The starting design is a 67-residue minibinder that lays two helices across a surface of mostly strands and loops on its target, deoxyuridine 5'-triphosphate nucleotidohydrolase from Alveolata.

Target: MHLKVKPLNDAARELYSNHGHYHAGDSGLDLFVVQDQTIAAGTTGFVNLGIQCSASEGDKGVSFLLFPRSSIAKTPLRLCNGVGLIDAGYRGELKAALDNIRGEDYTVKKGDRLVQAVSFKGDSITFEMVDELDATSRGQGGFGSTSVTPTISNTDETMAAAKRPFDAISPPL

Starting binder: SKLREEFREFVEKYQKEMLKAFDALKKKLPGGKDPEGFEKEMLKILAKVLAYQAEKAEYLAALAAEQ

In silico complex, binder last:
Amino acid sequence: MHLKVKPLNDAARELYSNHGHYHAGDSGLDLFVVQDQTIAAGTTGFVNLGIQCSASEGDKGVSFLLFPRSSIAKTPLRLCNGVGLIDAGYRGELKAALDNIRGEDYTVKKGDRLVQAVSFKGDSITFEMVDELDATSRGQGGFGSTSVTPTISNTDETMAAAKRPFDAISPPL
Amino acid sequence: SKLREEFREFVEKYQKEMLKAFDALKKKLPGGKDPEGFEKEMLKILAKVLAYQAEKAEYLAALAAEQ
């Protein structure tokens, strides 16, 4: 699977430009926290991964998964949906929807690698840094509604449900 | 509350099992060698993700009802 990666800020450009040297030959591509973000106890935070991307297999755009890395186990953070799905037509910023399941606020740090991009078939991931994503038939004006499905990791529908008592009133026990 | 502790343990157990299953999958079926076998095992992992999402929604509803 080949990824075209557009960095959205200087931090993302620096982190992802050095990444190909650490990841080549693996079936997962580690994604970076690009800025410090505090996730309050008992809430869901949307952690910016600082990139937009387009995944392909040959000439065809493909969907891919966001999986946690083992490093997330050392934090109170857990992927809200267990796994993220990035639709082939999605061109927004990649975000990780992370629940803080413990009684204290937690700050993710720039450069942390908590999640990874994974193909459904587990083939090696290659990527290139680009300044703009192609305005392909999918990205043509950004409105092919039948080809666009909400990404699981970025849909507010699943994250908005987290506004229940766990998020709003998590007193320490 | 006990329900909050059960919810936290549920989430922790799920993630530990998923990370273990995914690491085992990567070691057993390294990229490109058996893509059909990898996809089959991946679909089993994703079925567990769907079950997790359903059970999580039940926990969240139960926690809301305690208020």

On the binder's first helix, Glu12 forms salt bridges with target Arg78 and Arg102, while Met18, Leu19 and Phe22 cover the region around target Phe67 and Pro68. On the second, Phe38, Met42 and Leu46 meet a hydrophobic patch that includes target Leu65 and Phe120, and Gln53 and Lys56 hydrogen-bond to the target backbone. All structures and binding effects here are computed, not measured, and may be mistaken.

Each design edits the parent, the best binder so far.

## Design 1: position 60

Leu60 to Tyr, late in the second helix, ranks lower. The ring rests against target Phe166, which leucine only grazed, but the binder shifts, parting Met18 from target Pro68 and Tyr52 from target Gly82. The peripheral gain apparently costs more central packing.

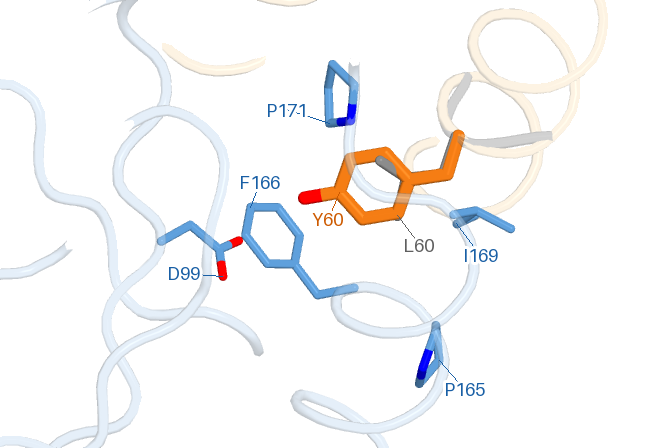
Leu60 to Tyr near target Phe166, with the old binder laid onto the new pose, the old side chain gray, the new one orange and target residues blue. The close-ups each come from a single predicted structure, whose polar contacts are dashed; the text counts only contacts that most of the models share.

## Design 2: positions 12, 19 and 52

With Glu12 to Phe, Leu19 to Tyr and Tyr52 to Phe, predicted binding is greatly reduced. No reliable pose emerges. Phenylalanine cannot replace the salt bridges of Glu12, a plausible cause, though the other edits may contribute.

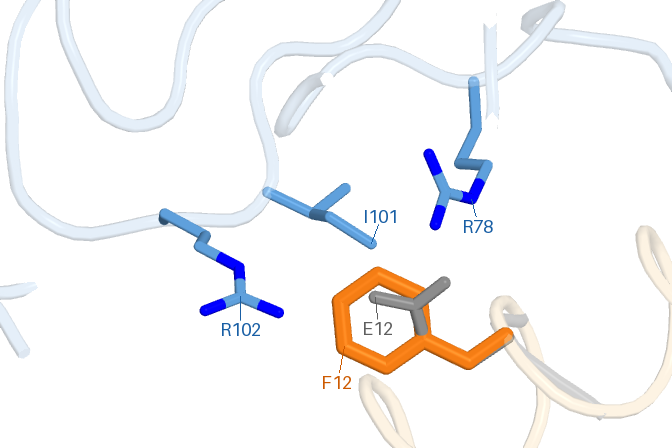
Glu12 to Phe beside target Arg78, Ile101 and Arg102.

## Design 3: position 49

Val49 to Phe ranks far lower, and the binder can no longer be placed with confidence. Valine, midway along the second helix, fits against target Val83, where there is probably too little room for a ring.

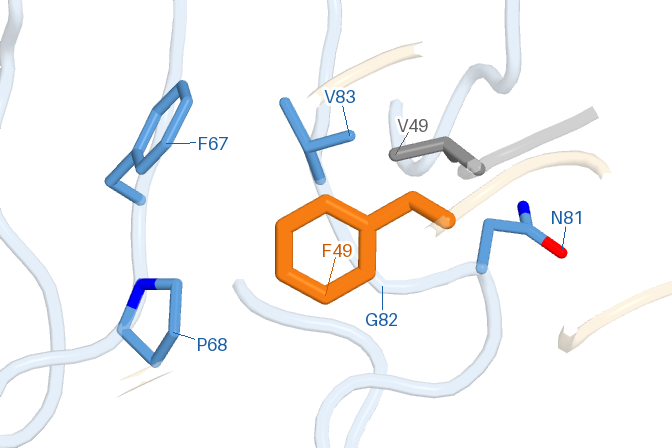
Val49 to Phe near target Gly82 and Val83.

## Design 4: position 56

With Lys56 to Ile, the modelled interface deteriorates sharply. Lysine reaches from the second helix to hydrogen-bond with the backbone of target Cys80 and pair with target Asp99. Isoleucine can do neither and merely brushes target Arg78, which also loses its salt bridge to binder Glu12.

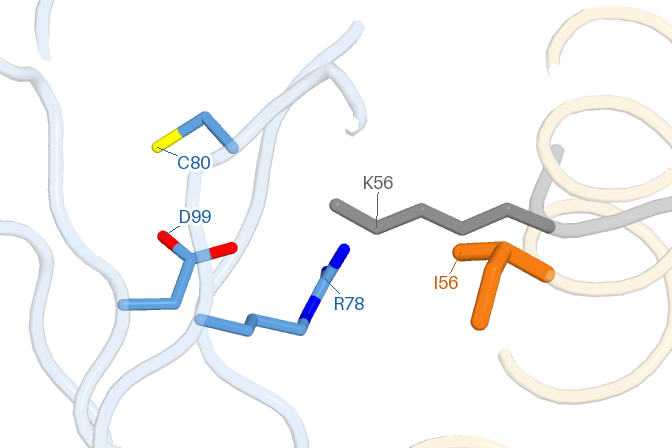
Lys56 to Ile with target Arg78, Cys80 and Asp99.

## Design 5: positions 8, 15 and 35

Arg8 to Ile, Gln15 to Asn and Pro35 to Lys leave predicted binding essentially unchanged. Asn15 still meets target Arg78, while positions 8 and 35 draw back from target Ile101 and Lys121, respectively. These changes may be minor or may offset one another. The starting design remains the parent.

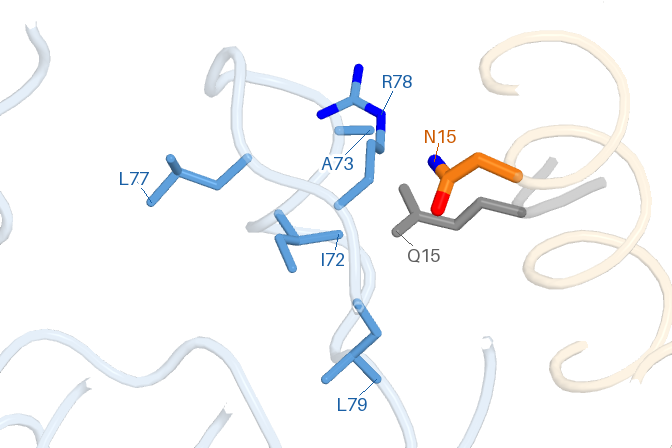
Gln15 to Asn near target Leu77 and Arg78.

## Design 6: position 22

Phe22 to Tyr ranks higher and is carried forward. The ring still lies against target Phe67 and Val118, and no contact of the added hydroxyl explains the gain. Small adjustments elsewhere may matter: Gln15 now reaches target Pro68 and Met42 reaches target Phe120, although Leu19 and Ile45 give up some packing.

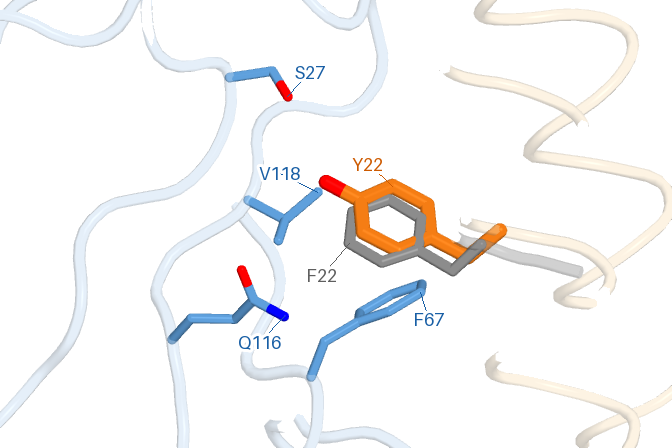
Phe22 to Tyr with target Phe67, Gln116 and Val118.

## Design 7: positions 22, 49 and 53

Combining Tyr22 to Phe, Val49 to Lys and Gln53 to Thr greatly reduces predicted binding. Lys49 gains a hydrogen bond to the backbone of target Val83, but Thr53 loses the one to target Asn81, and the binder moves. That loss, a charge at a nonpolar site and the reversal at position 22 could all contribute.

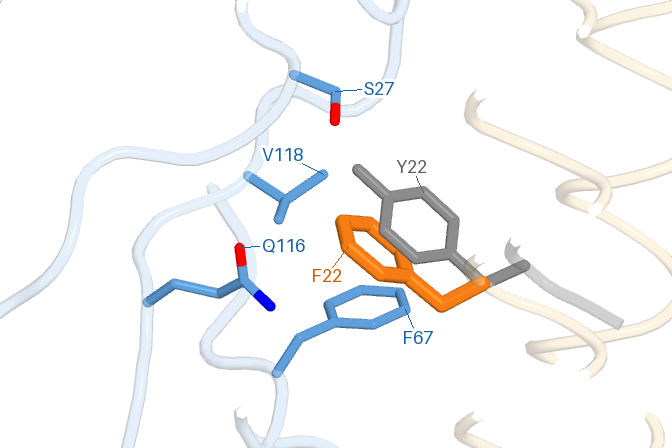
Tyr22 to Phe with target Phe67, Gln116 and Val118.

## Design 8: position 18

With Met18 to Leu, the modelled interface improves, and this design becomes the parent. Leucine meets the same target residues as methionine, Phe67, Pro68 and Val83, while binder Leu19 regains target Ser70. A branched, less flexible side chain may fill this hydrophobic site at a smaller cost in freedom of motion.

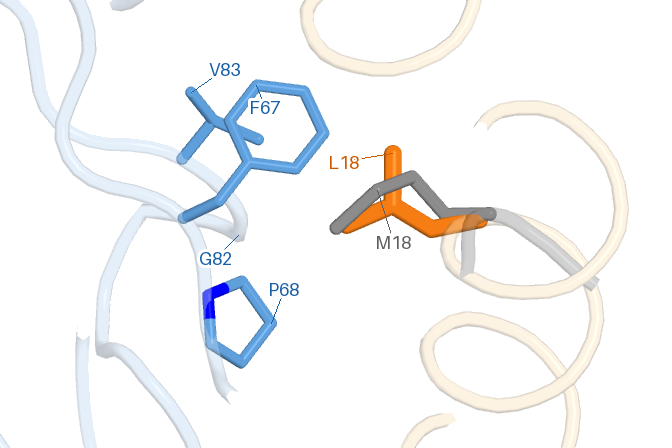
Met18 to Leu among target Phe67, Pro68 and Val83.

## Design 9: position 38

Phe38 to Ile ranks far below the parent. The ring spanned target Phe120, Lys121 and Gly122, whereas isoleucine reaches only the glycine. The binder repositions, and Leu18 leaves target Phe67 and Val83, suggesting that the broad ring helps seat both helices.

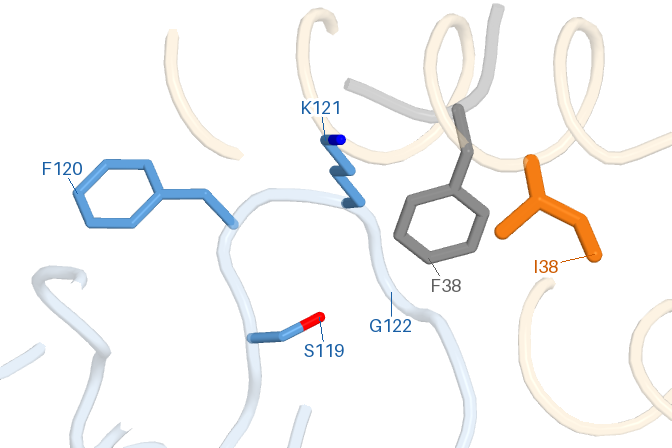
Phe38 to Ile beside target Phe120, Lys121 and Gly122.

## Design 10: position 56

Predicted binding is much reduced by Lys56 to Trp. Tryptophan lies against target Cys80 and Asn81 in an altered pose, but the hydrogen bond and salt bridge are gone. Together with the isoleucine result, this suggests that hydrophobic packing cannot replace lysine's charged tip.

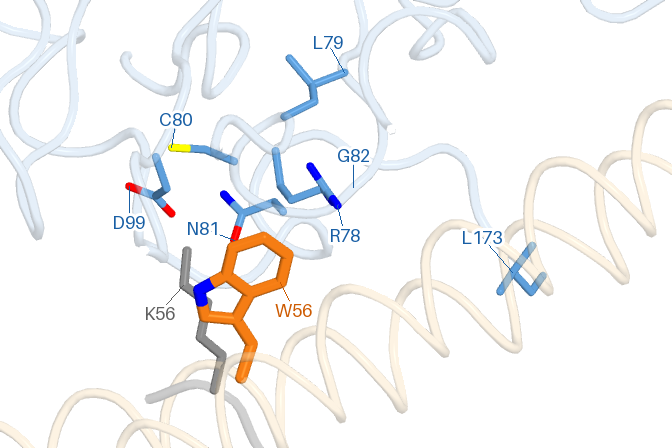
Lys56 to Trp near target Cys80, Asn81 and Asp99.

## Design 11: position 42

The modelled interface deteriorates with Met42 to Val. Methionine extends from the second helix to target Leu65, Phe67 and Phe120. Valine keeps only the last, and seems too short to cover the patch.

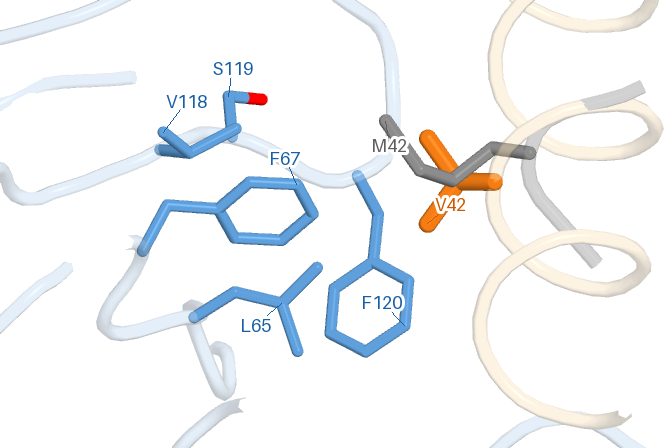
Met42 to Val with target Leu65, Phe67 and Phe120.

## Design 12: position 26

Lys26 to Arg ranks about level with the parent and is not kept. Both side chains are positive and only skim target Ser27 from the end of the first helix, so little changes at the interface.

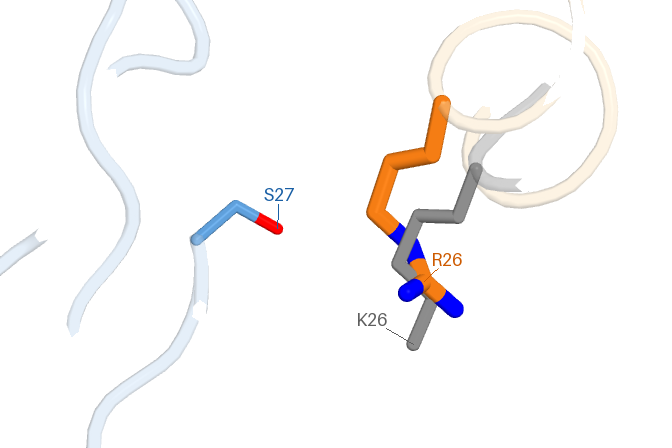
Lys26 to Arg near target Ser27.

## Design 13: positions 7, 8 and 14

With Phe7 to Tyr, Arg8 to Ile and Tyr14 to Phe, predicted binding is improved, and all three first-helix edits are kept. Their contacts are light: Tyr7 trades packing against target Leu173 for a glancing touch on target Asp99, and Phe14 only grazes target Gly82. Ile8 removes a positive charge near target Arg102, which may relieve repulsion. However, that edit was also part of Design 5, which showed no gain, and none of the three can be credited alone.

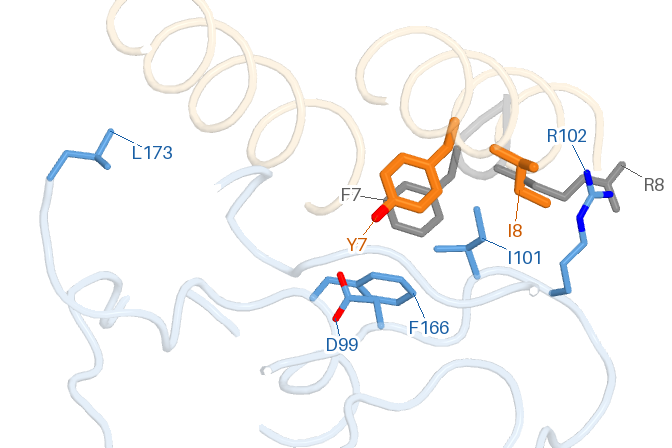
Arg8 to Ile and Phe7 to Tyr near target Asp99, Ile101 and Arg102.

## Design 14: positions 7, 12 and 52

Tyr7 to Phe, Glu12 to Arg and Tyr52 to Glu together rank far lower. The binder finds no dependable pose, so any explanation rests on the parent. There, Arg12 would face like charges on target Arg78 and Arg102, and Glu52 would replace a ring resting on target Gly82.

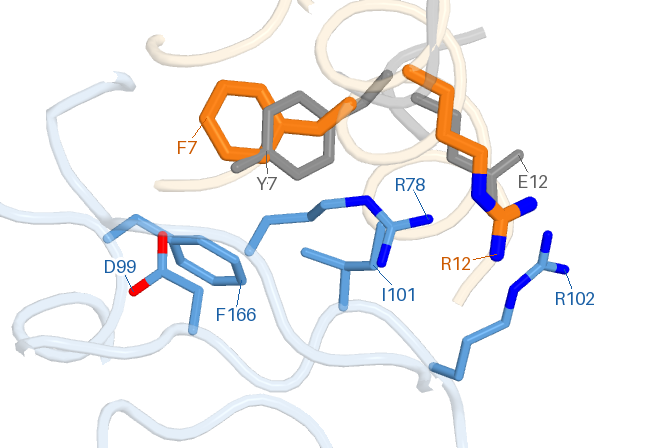
Glu12 to Arg and Tyr7 to Phe, laid onto the parent's pose, near target Arg78, Asp99 and Arg102.

## Design 15: positions 15, 22 and 53

After Gln15 to Asn, Tyr22 to Met and Gln53 to Asn, the modelled interface deteriorates markedly. Asn15 loses target Pro68, yet Met22 keeps the ring's partners and Asn53 still bonds to the backbone of target Asn81. The binder shifts, perhaps to accommodate the shorter amides, but the contacts do not fully explain so large a drop.

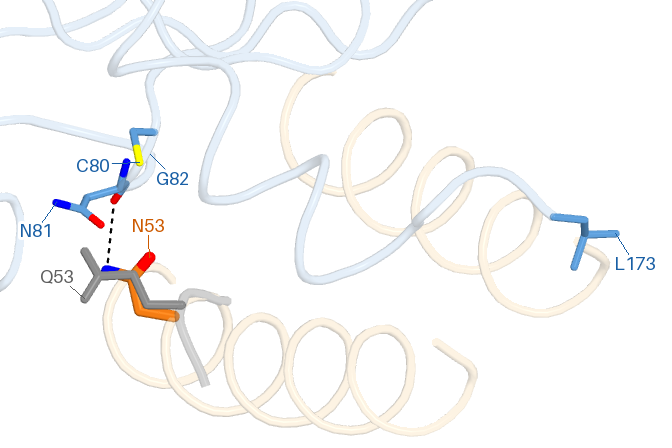
Gln53 to Asn beside target Cys80, Asn81 and Gly82.

## Design 16: position 43

Predicted binding is about unchanged by Leu43 to Ser, and the parent stays. Leucine made only marginal contact with target Phe120 and serine makes no consistent contact, so this second-helix position appears to lie at the rim.

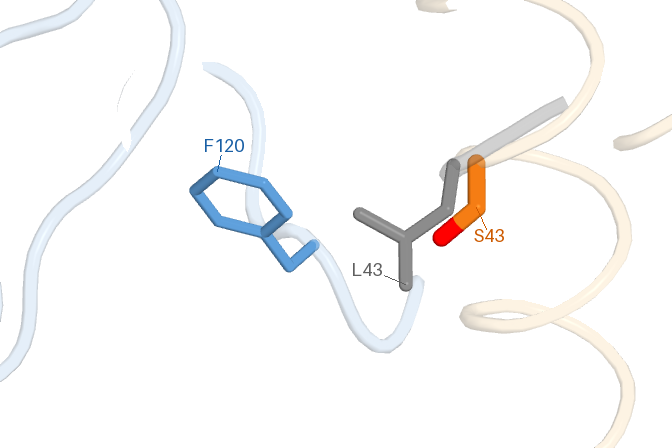
Leu43 to Ser near target Phe120.

## Design 17: positions 7, 8 and 18

The combination of Tyr7 to Ile, Ile8 to Glu and Leu18 to Lys ranks far lower. Ile7 has no lasting contact, and Glu8 rests on target Ile101. Lys18 hydrogen-bonds to the backbone of target Gly82 but loses target Phe67. Placing a charge in this hydrophobic site is a likely penalty, though it is not tested alone.

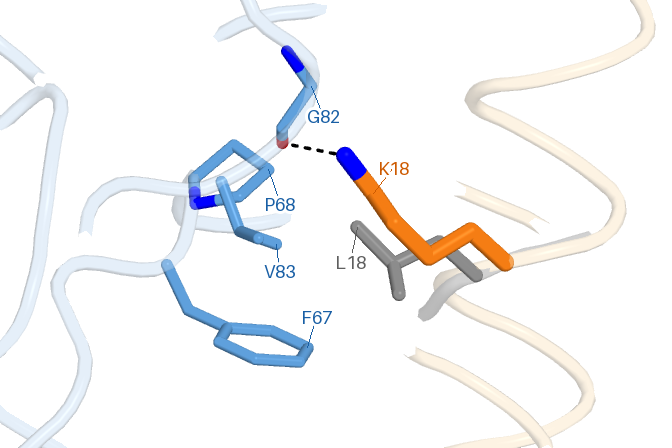
Leu18 to Lys among target Phe67, Pro68, Gly82 and Val83.

## What the target wants from a binder

Design 13 is the best overall, ranking far above the start with a confidently predicted interface. It carries Phe7 to Tyr, Arg8 to Ile, Tyr14 to Phe, Met18 to Leu and Phe22 to Tyr.

Final binder: SKLREEYIEFVEKFQKELLKAYDALKKKLPGGKDPEGFEKEMLKILAKVLAYQAEKAEYLAALAAEQ

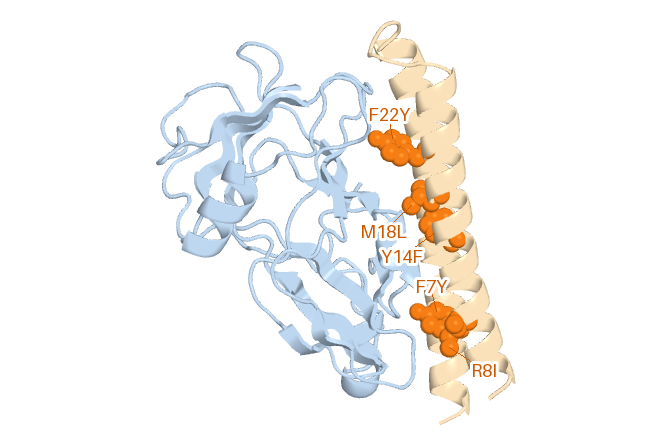
The final complex, with the target pale blue, the binder pale orange and side chains that differ from the start as orange spheres.

The predictions favor closely fitted hydrophobic packing: leucine at binder position 18 and tyrosine at 22 around target Phe67, a phenylalanine ring at 38 by target Phe120, a long methionine at 42 reaching target Leu65, and a compact valine at 49 against target Val83.

They also favor a polar anchor, with Lys56 engaging target Cys80 and Asp99. Less directly, since the evidence comes from combined edits, they support Glu12 facing the target arginines, Gln53 bonding to the backbone of target Asn81, and an uncharged position 8.

Binder positions 26 and 43 tolerate the edits tried. The predictions argue against aromatic bulk at 49 or 60, smaller side chains at 38 or 42, hydrophobic replacements at 56 and, more tentatively, positive charge at 12, 18 or 49.